The binder covers a largely nonpolar patch, edged with arginines, that is formed by helices and neighbouring strands and loops of a bacterial lipoprotein-releasing system ATP-binding protein. The binder is a nanobody, numbered sequentially along its chain rather than by an antibody scheme. All structures and outcomes here are computed predictions, not measurements.

Target: MGEVVLEARGLAKGYGAGAARVEALRGVDLTVRAGEFVAVLGPSGSGKSTLLNLLGLMDRPSGGEVLVAGRPAAGMSEDGRAALRNRHVGFVFQFDALMPEFTVLENVLMPGRIAAAGGAPMDGLEARARELLSVLGVEALAERFPPELSGGERQRAALARALLNKPGALLADEPTGNLDRPNAELVFSRLKELAGRYGVAIVMVTHNEDSVGYASRTVRLRDGRLAEERP

Starting nanobody: QVQLVESGGGLVQPGGSLRLSCAASGFNFRKKSMYWVRQAPGKGPEWLSHMSGSEGSKKYTDSVKGRFTISRDNAKNTLYLQMNSLKPDDTAVYYCVAVMDPAVFRLYWGQGTQVTVSS

Backbone model:
């Protein structure tokens, strides 16, 4: 079994005060290992996006804790949380947010350029970007601009961008919500391949049941609780 | 709404100096990492310099280190790039970039200011 990359222990999150308080998560336990592709399914309002945001250190829990790469995030300063997030976690959202002014390749390199401006090494970034684009089936489009791509092609380019800095975890929030079925299945297939090839731990929140056939396991979130896991 | 407006570009002779300004509004400027990025004709974007929030860390790419200085004035919500010893290779459109959250690629760009270094 692979190394544990993300862990939620009794994770709880509420919003508001008094009678207006809403409990988005009510004590969630989840362990995600390197090479796993976990699909988190559930209806609107079940807490899926809240769970993803807490695992990604985008928000603080009301109770319980999150560990990223074995490190507890509880008690960290905002700077410490940002550093841990930026080192270990990549994100993909329903809308790809590629910069239309830059080629696909330039978009994929952007996280590496940002890190290099902060002092990180630049060697090998282009070769890695092209390898990721190749795995994702869009290397031939590297010199194209995002408006020249289909939505599915742009989403696969966004996946390459999210993985450029070698995060141990990839968090995907409805990554196929804007795609037709063939393109959604291609994205799920590529997520499965990325988890296997790079050992990245993937957590995807989605309502799309077609993901079940591609995920390593499926967890169902209902009313802020995990309802079941599928082996 | 987030706005970033660059100014201070223009035509300058090699060896000359320019100071670029980037006026920011619509977000908490003093807490955000800021970058200068340039794009020369026929080239991809070059991320030149970074300044962390609260006037902390300053970083530079090798091509400009020692010649360019990034600074910020949090009272005026303004980022600066002092450019000295300018070369023809520095000719580009210069962009101010605010990085809200790099992990999710929440970035805002200005419209850019042209710098032309020409004899």
């Amino acid at each position: 079994m692979g190394e544990v990359v993300l862990e939620a222990r009794g994770l709880a999150k509420g919003y508001g005060a008094g009678a207006a308080r809403v409990e988005a998560l009510r004590g969630v336990d989840l362990t995600v290992r390197a090479g796993e592709f976990v699909a988190v399914l559930g209806p609107s309002g079940s807490g899926k996006s809240t769970l993803l945001n807490l695992l990604g250190l985008m928000d603080r829990p009301s109770g319980g804790e999150v560990l990223v790469a074995g490190r507890p995030a509880a008690g960290m300063s905002e700077d410490g949380r940002a550093a841990l997030r930026n080192r270990h976690v990549g994100f993909v959202f329903q809308f790809d947010a590629l910069m239309p002014e830059f080629t696909v390749l330039e978009n994929v390199l952007m996280p590496g350029r940002i890190a290099a401006a902060g002092g990180a090494p630049m060697d090998g970034l282009e070769a890695r970007a092209r390898e990721l684009l190749s795995v994702l089936g869009v290397e031939a489009l590297a010199e194209r601009f995002p408006p020249e791509l289909s939505g599915g092609e742009r989403q696969r380019a966004a996946l390459a961008r999210a993985l450029l800095n070698k995060p141990g975890a990839l968090l995907a929030d409805e990554p196929t919500g804007n795609l037709d079925r063939p393109n959604a299945e291609l994205v799920f297939s590529r997520l499965k391949e990325l988890a296997g090839r790079y050992g990245v731990a993937i957590v995807m929140v989605t309502h799309n049941e077609d993901s079940v056939g591609y995920a390593s396991r499926t967890v169902r979130l209902r009313d802020g609780r995990l309802a079941e896991e599928r082996p | 709404q987030v706005q970033l407006v660059e100014s201070g570009g223009g035509l300058v002779q090699p060896g000359g100096s320019l100071r670029l300004s980037c006026a920011a509004s619509g977000f908490n400027f003093r807490k955000k990492s800021m970058y200068w990025v340039r794009q020369a004709p026929g080239k991809g974007p070059e991320w030149l310099s970074h300044m962390s929030g609260s006037e902390g860390s300053k970083k530079y790419t090798d091509s400009v280190k020692g010649r360019f200085t990034i600074s910020r004035d949090n009272a005026k919500n303004t980022l600066y790039l002092q450019m000295n010893s300018l070369k023809p290779d520095d000719t580009a459109v210069y962009y101010c970039v605010a990085v809200m959250d790099p992990a999710v690629f929440r970035l805002y760009w200005g419209q850019g200011t042209q710098v032309t270094v020409s004899s």

Each round modifies the running best, initially this starting design, and substitutions always refer to the binder.

We begin with Y35K: predicted binding deteriorates sharply versus the running best. In CDR1, Y35 rests against the target's helical I114 and A117, whereas the lysine variant cannot be placed with confidence. A flexible, charged side chain is probably a poor partner for these nonpolar residues.

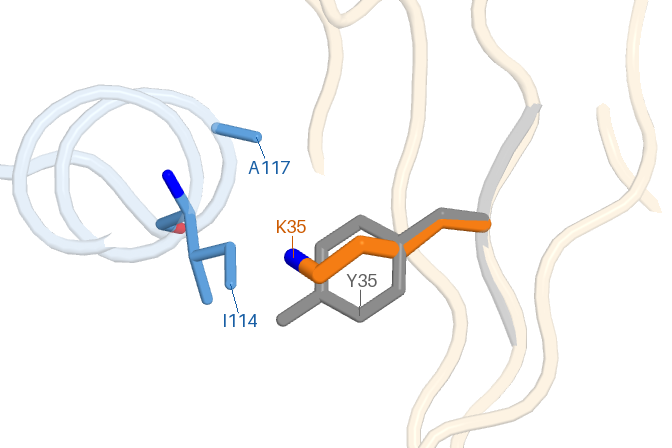
Y35K laid onto the earlier pose near target I114 and A117, with the old side chain gray, the new one orange and the target's residues blue. The close-ups each come from a single predicted structure, whose polar contacts are dashed; the description keeps to bonds found in a majority of the models.

For K59D/D101G/V104L, the predicted change in binding is a decrease. Beforehand, K59 in CDR2 touches target A117 and G118. In CDR3, D101 forms a salt bridge with target R85, and V104 sits against target M58, F91 and F93. No reliable pose remains. Losing the salt bridge is a plausible cause, but the three effects cannot be separated.

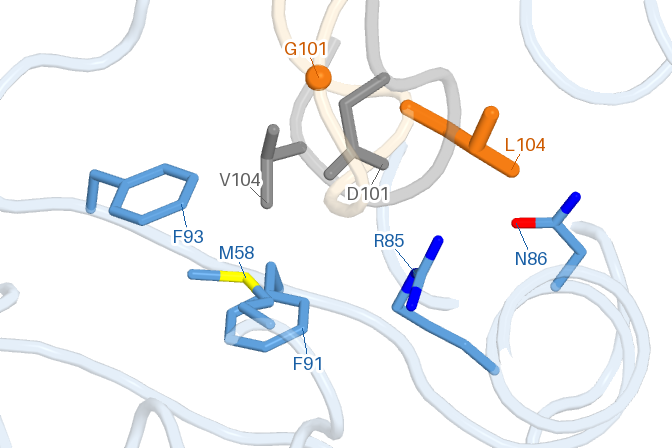
V104L and D101G with target M58, R85, N86, F91 and F93.

Where F105A is made, the binder's predicted affinity slips. This CDR3 ring lies against target P111, R161 and A162. Alanine's methyl group presumably cannot span that space, and the placement becomes uncertain.

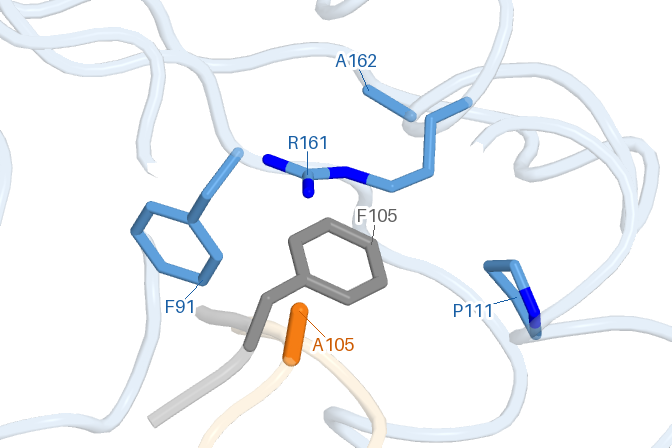
F105A with target F91, P111, R161 and A162.

Next comes F105G, and predicted affinity worsens, again without a dependable pose. Glycine removes the side chain and loosens the backbone. Together, the two rounds suggest that this position needs some reach.

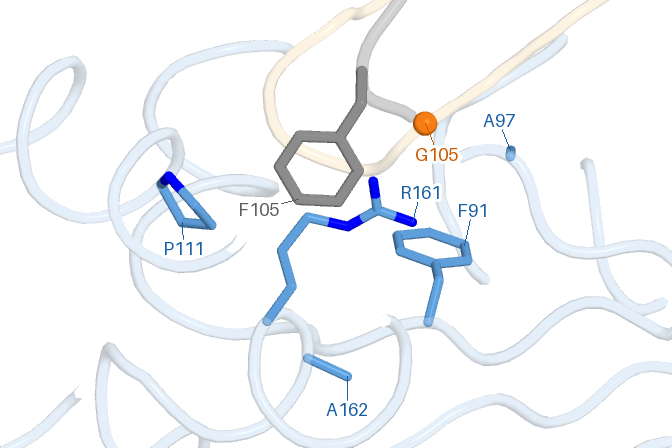
F105G with target F91, A97, P111, R161 and A162.

P102L/L107Y, compared with the running best, produces tighter predicted binding. Within CDR3, residue 102 trades proline's contact with target N86 for leucine's with P111 and I114. Residue 107 keeps target M110 and, as tyrosine, adds M99 and I114. The binder's V99 also gains target I114, and its W109 gains M110. Broader nonpolar packing probably explains the gain, though neither substitution is tested alone. Both are carried forward.

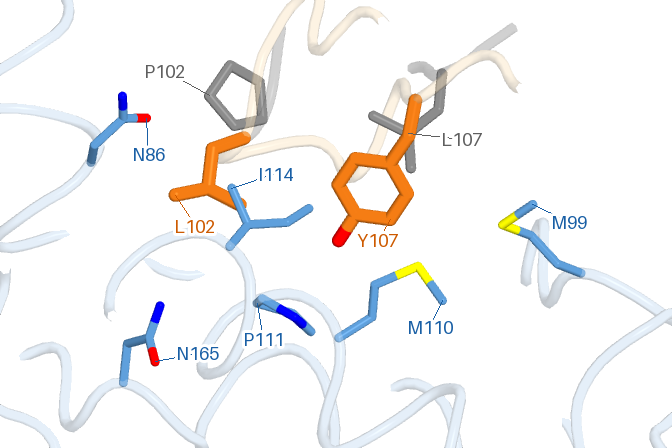
L107Y and P102L with target N86, M99, M110, P111, I114 and N165.

With V99P, predicted binding deteriorates greatly. The valine, at the start of CDR3, leans on target I114, while the proline variant has no convincing pose. Proline restricts the backbone and lacks an amide hydrogen, so it may distort the loop's base.

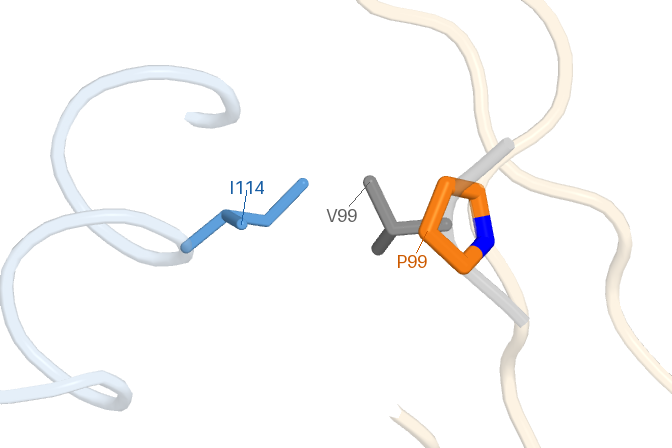
V99P laid onto the earlier pose beside target I114.

The predicted change for S54N/D101R/F105L is a large decrease. S54 in CDR2 only grazes target D79, D101 pairs with target R85, and F105 contacts target P111, R161 and A162. The variant cannot be confidently placed. Putting arginine opposite arginine is the natural suspect, although the other substitutions may contribute.

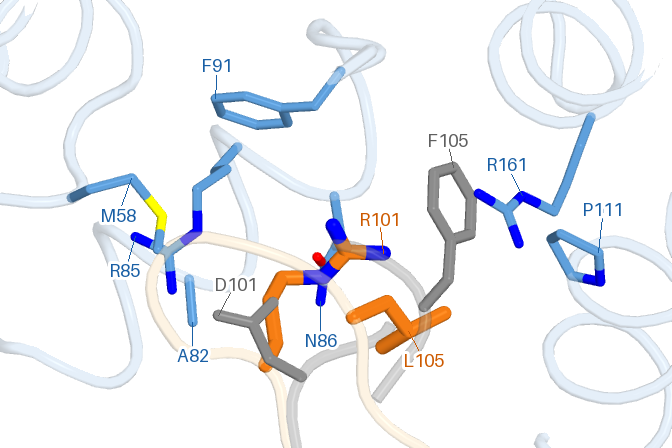
F105L and D101R laid onto the earlier pose near target M58, A82, R85, N86, F91, P111 and R161.

Where V104L is made alone, predicted affinity climbs steeply. Leucine meets the same target residues as valine: M58, F91 and F93. Its extra carbon and longer reach may fill this hydrophobic pocket better, and it is carried forward. Notice that it appeared in the second round's losing combination, on an earlier background. A group's result is no verdict on each member.

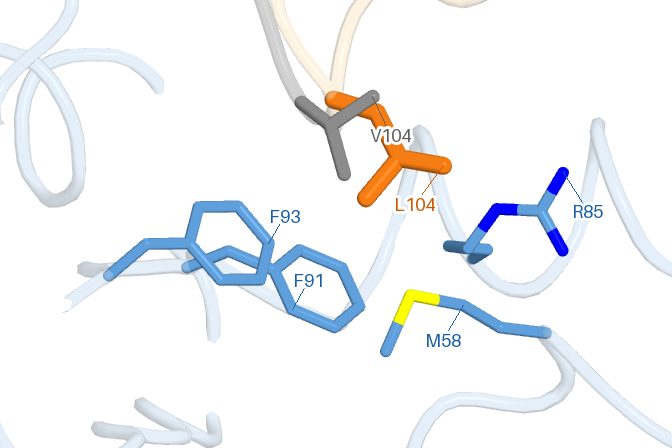
V104L with target M58, R85, F91 and F93.

Next is Y107F, and predicted affinity worsens markedly. Both rings contact target M110 and I114, but the binder's V99 loses its contact with I114. The hydroxyl may help seat the loop, though the contacts do not explain so large a drop.

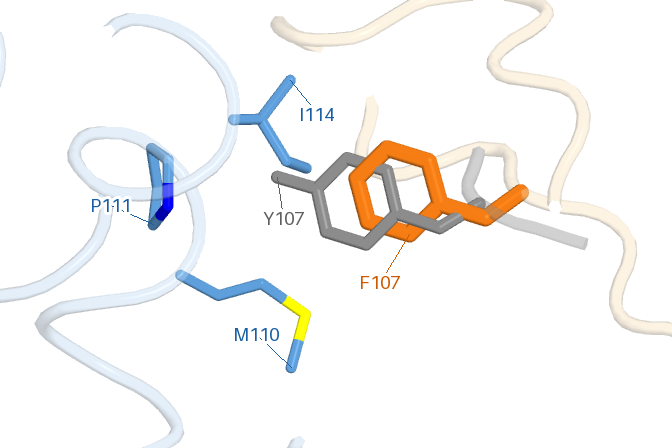
Y107F with target M110, P111 and I114.

E55D/K59Q/F105Q produces tighter predicted binding than the running best. Residue 55 in CDR2 has no lasting target contact in either form. Residue 59, by now touching target G118 and G119, keeps only G118. Q105 gives up target P111 and A162, retains R161 and forms a hydrogen bond to the backbone of target F91. Glutamine offers both reach and a polar tip, which may account for the gain, but its share is not isolated. All three are carried forward.

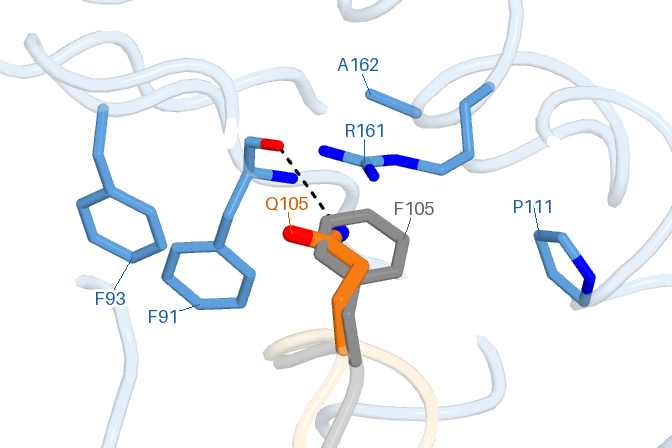
F105Q with target F91, F93, P111, R161 and A162.

With Y35R/L102E/Y107W, predicted binding deteriorates severely. All three original side chains touch target I114, with Y35 also on A117, L102 on P111 and Y107 on M110. No credible pose survives. Two charges and a larger ring probably suit this nonpolar cluster badly, though we cannot apportion the loss.

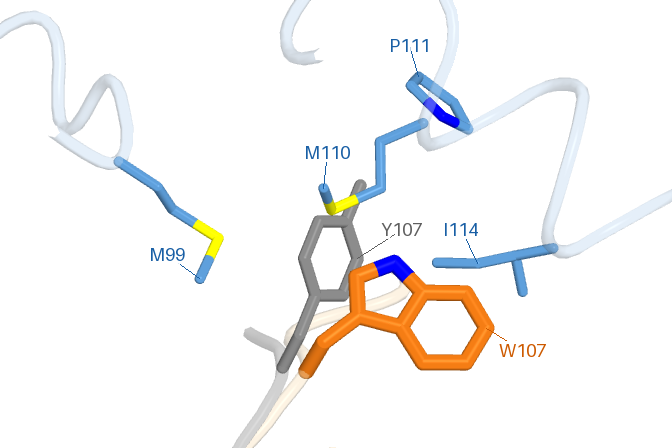
Y107W laid onto the earlier pose near target M99, M110, P111 and I114.

For L104V, the predicted change is a large decrease. Valine still touches target M58, F91 and F93, so the identity of the partners explains nothing. This reversal supports the inference that leucine fills the same space more completely.

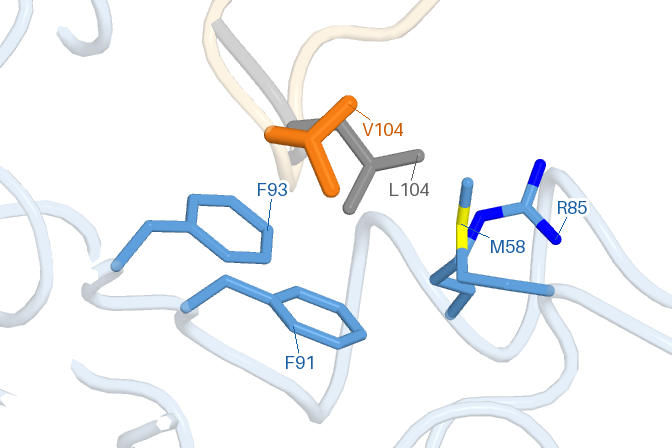
L104V with target M58, R85, F91 and F93.

Where H50D/D101Y is made, predicted affinity falls a long way. H50 in CDR2 lies against target G118, and D101 pairs with target R85. The variant's placement is unreliable. Tyrosine cannot form that salt bridge, and a new charge at 50 may add its own cost.

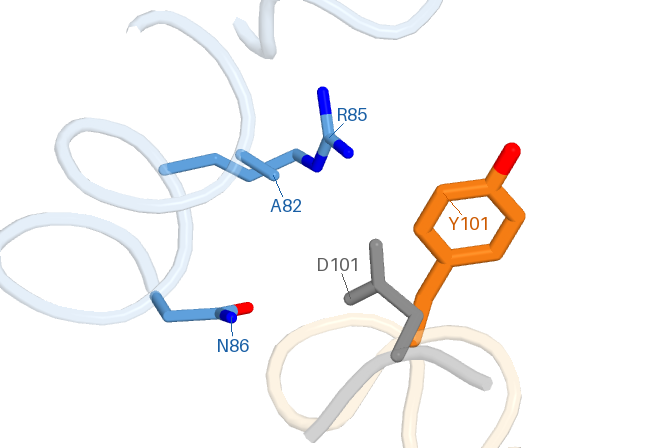
D101Y with target A82, R85 and N86.

Next comes D101P, and predicted affinity worsens sharply, with no trustworthy pose. Proline removes the charge facing target R85 and constrains CDR3. Every replacement of D101 so far has lost, which is consistent with an important salt bridge, although this single substitution mixes charge and backbone effects.

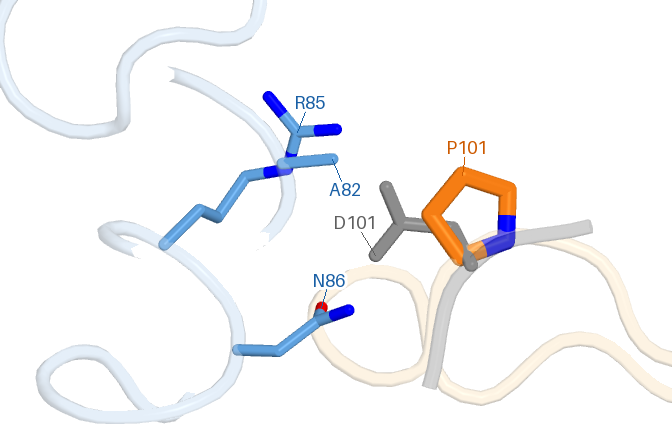
D101P with target A82, R85 and N86.

Y35W produces much looser predicted binding than the running best. Tyrosine's packing against target I114 and A117 gives way to an uncertain pose. Being aromatic is apparently not enough, and the larger indole may crowd the helix.

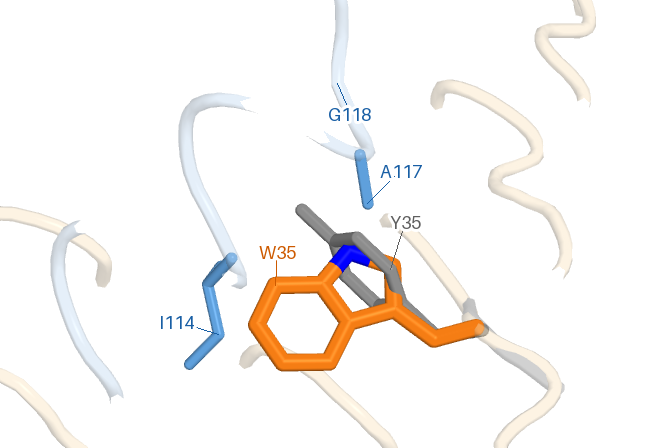
Y35W laid onto the earlier pose near target I114, A117 and G118.

With V99L/L104I/Y107F, predicted binding deteriorates greatly. The original side chains meet the target at I114 (V99), at M58, F91 and F93 (L104), and at M110 and I114 (Y107). The substitutions look conservative, yet the variant cannot be placed reliably. Y107F has already lost alone, so we learn little about the other two.

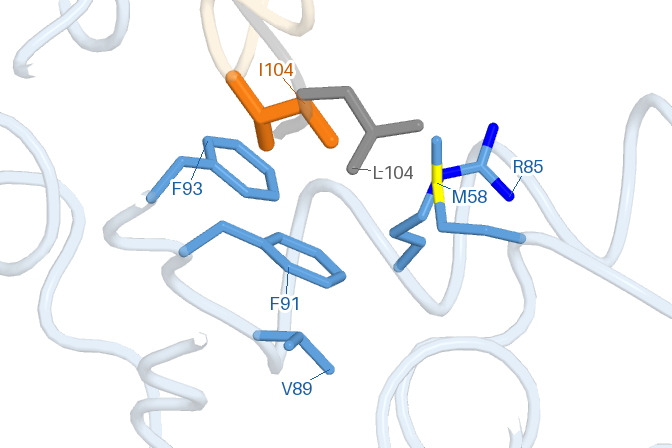
L104I with target M58, R85, V89, F91 and F93.

For Y35N, the predicted change in binding is a decrease. Asparagine loses target I114 and only brushes A117, while the binder's framework W47 loses target M110. The small polar side chain seems unable to cover the surface that tyrosine does.

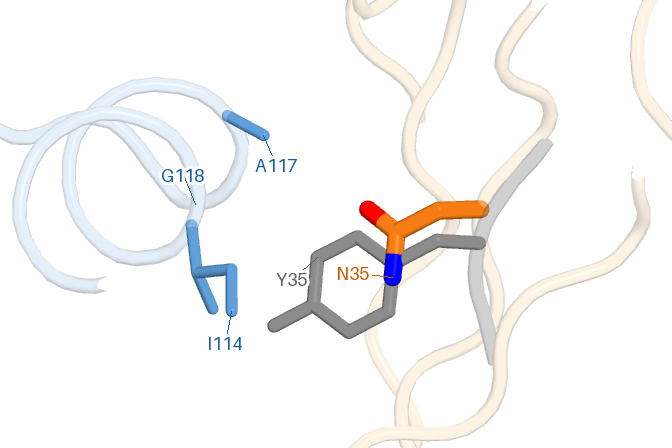
Y35N with target I114, A117 and G118.

The overall best is the design from the tenth round, carrying E55D/K59Q/P102L/V104L/F105Q/L107Y. Its interface is modelled with confidence, and it is predicted to bind far better than the start.

Final nanobody: QVQLVESGGGLVQPGGSLRLSCAASGFNFRKKSMYWVRQAPGKGPEWLSHMSGSDGSKQYTDSVKGRFTISRDNAKNTLYLQMNSLKPDDTAVYYCVAVMDLALQRYYWGQGTQVTVSS

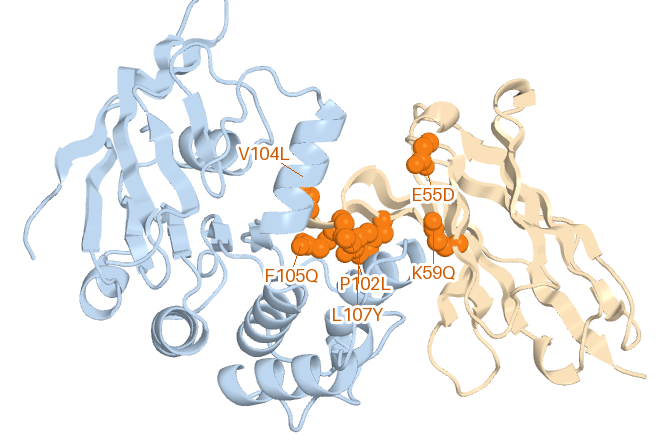
The whole final complex, with the target pale blue, the binder pale orange and side chains that differ from the start as orange spheres.

For this target, the predictions favor close nonpolar packing around its M110, P111 and I114, supplied by the binder's Y35, V99, L102 and Y107. Tyrosine is preferred at 35 over lysine, asparagine and tryptophan, and at 107 over phenylalanine. The binder's framework P45, W47 and W109 extend this surface, though they are never varied. The target's pocket of M58, F91 and F93 favors leucine over valine at binder position 104.

Among polar contacts, the predictions favor keeping aspartate at 101 opposite target R85, and the binder's A103 retains a backbone hydrogen bond to target N86 in the final model. Position 105 appears to need reach, and the best design has a glutamine there bonding to the target's F91 backbone. The changes to avoid are charges against the nonpolar helix face, proline at 99 or 101, and alanine or glycine at 105.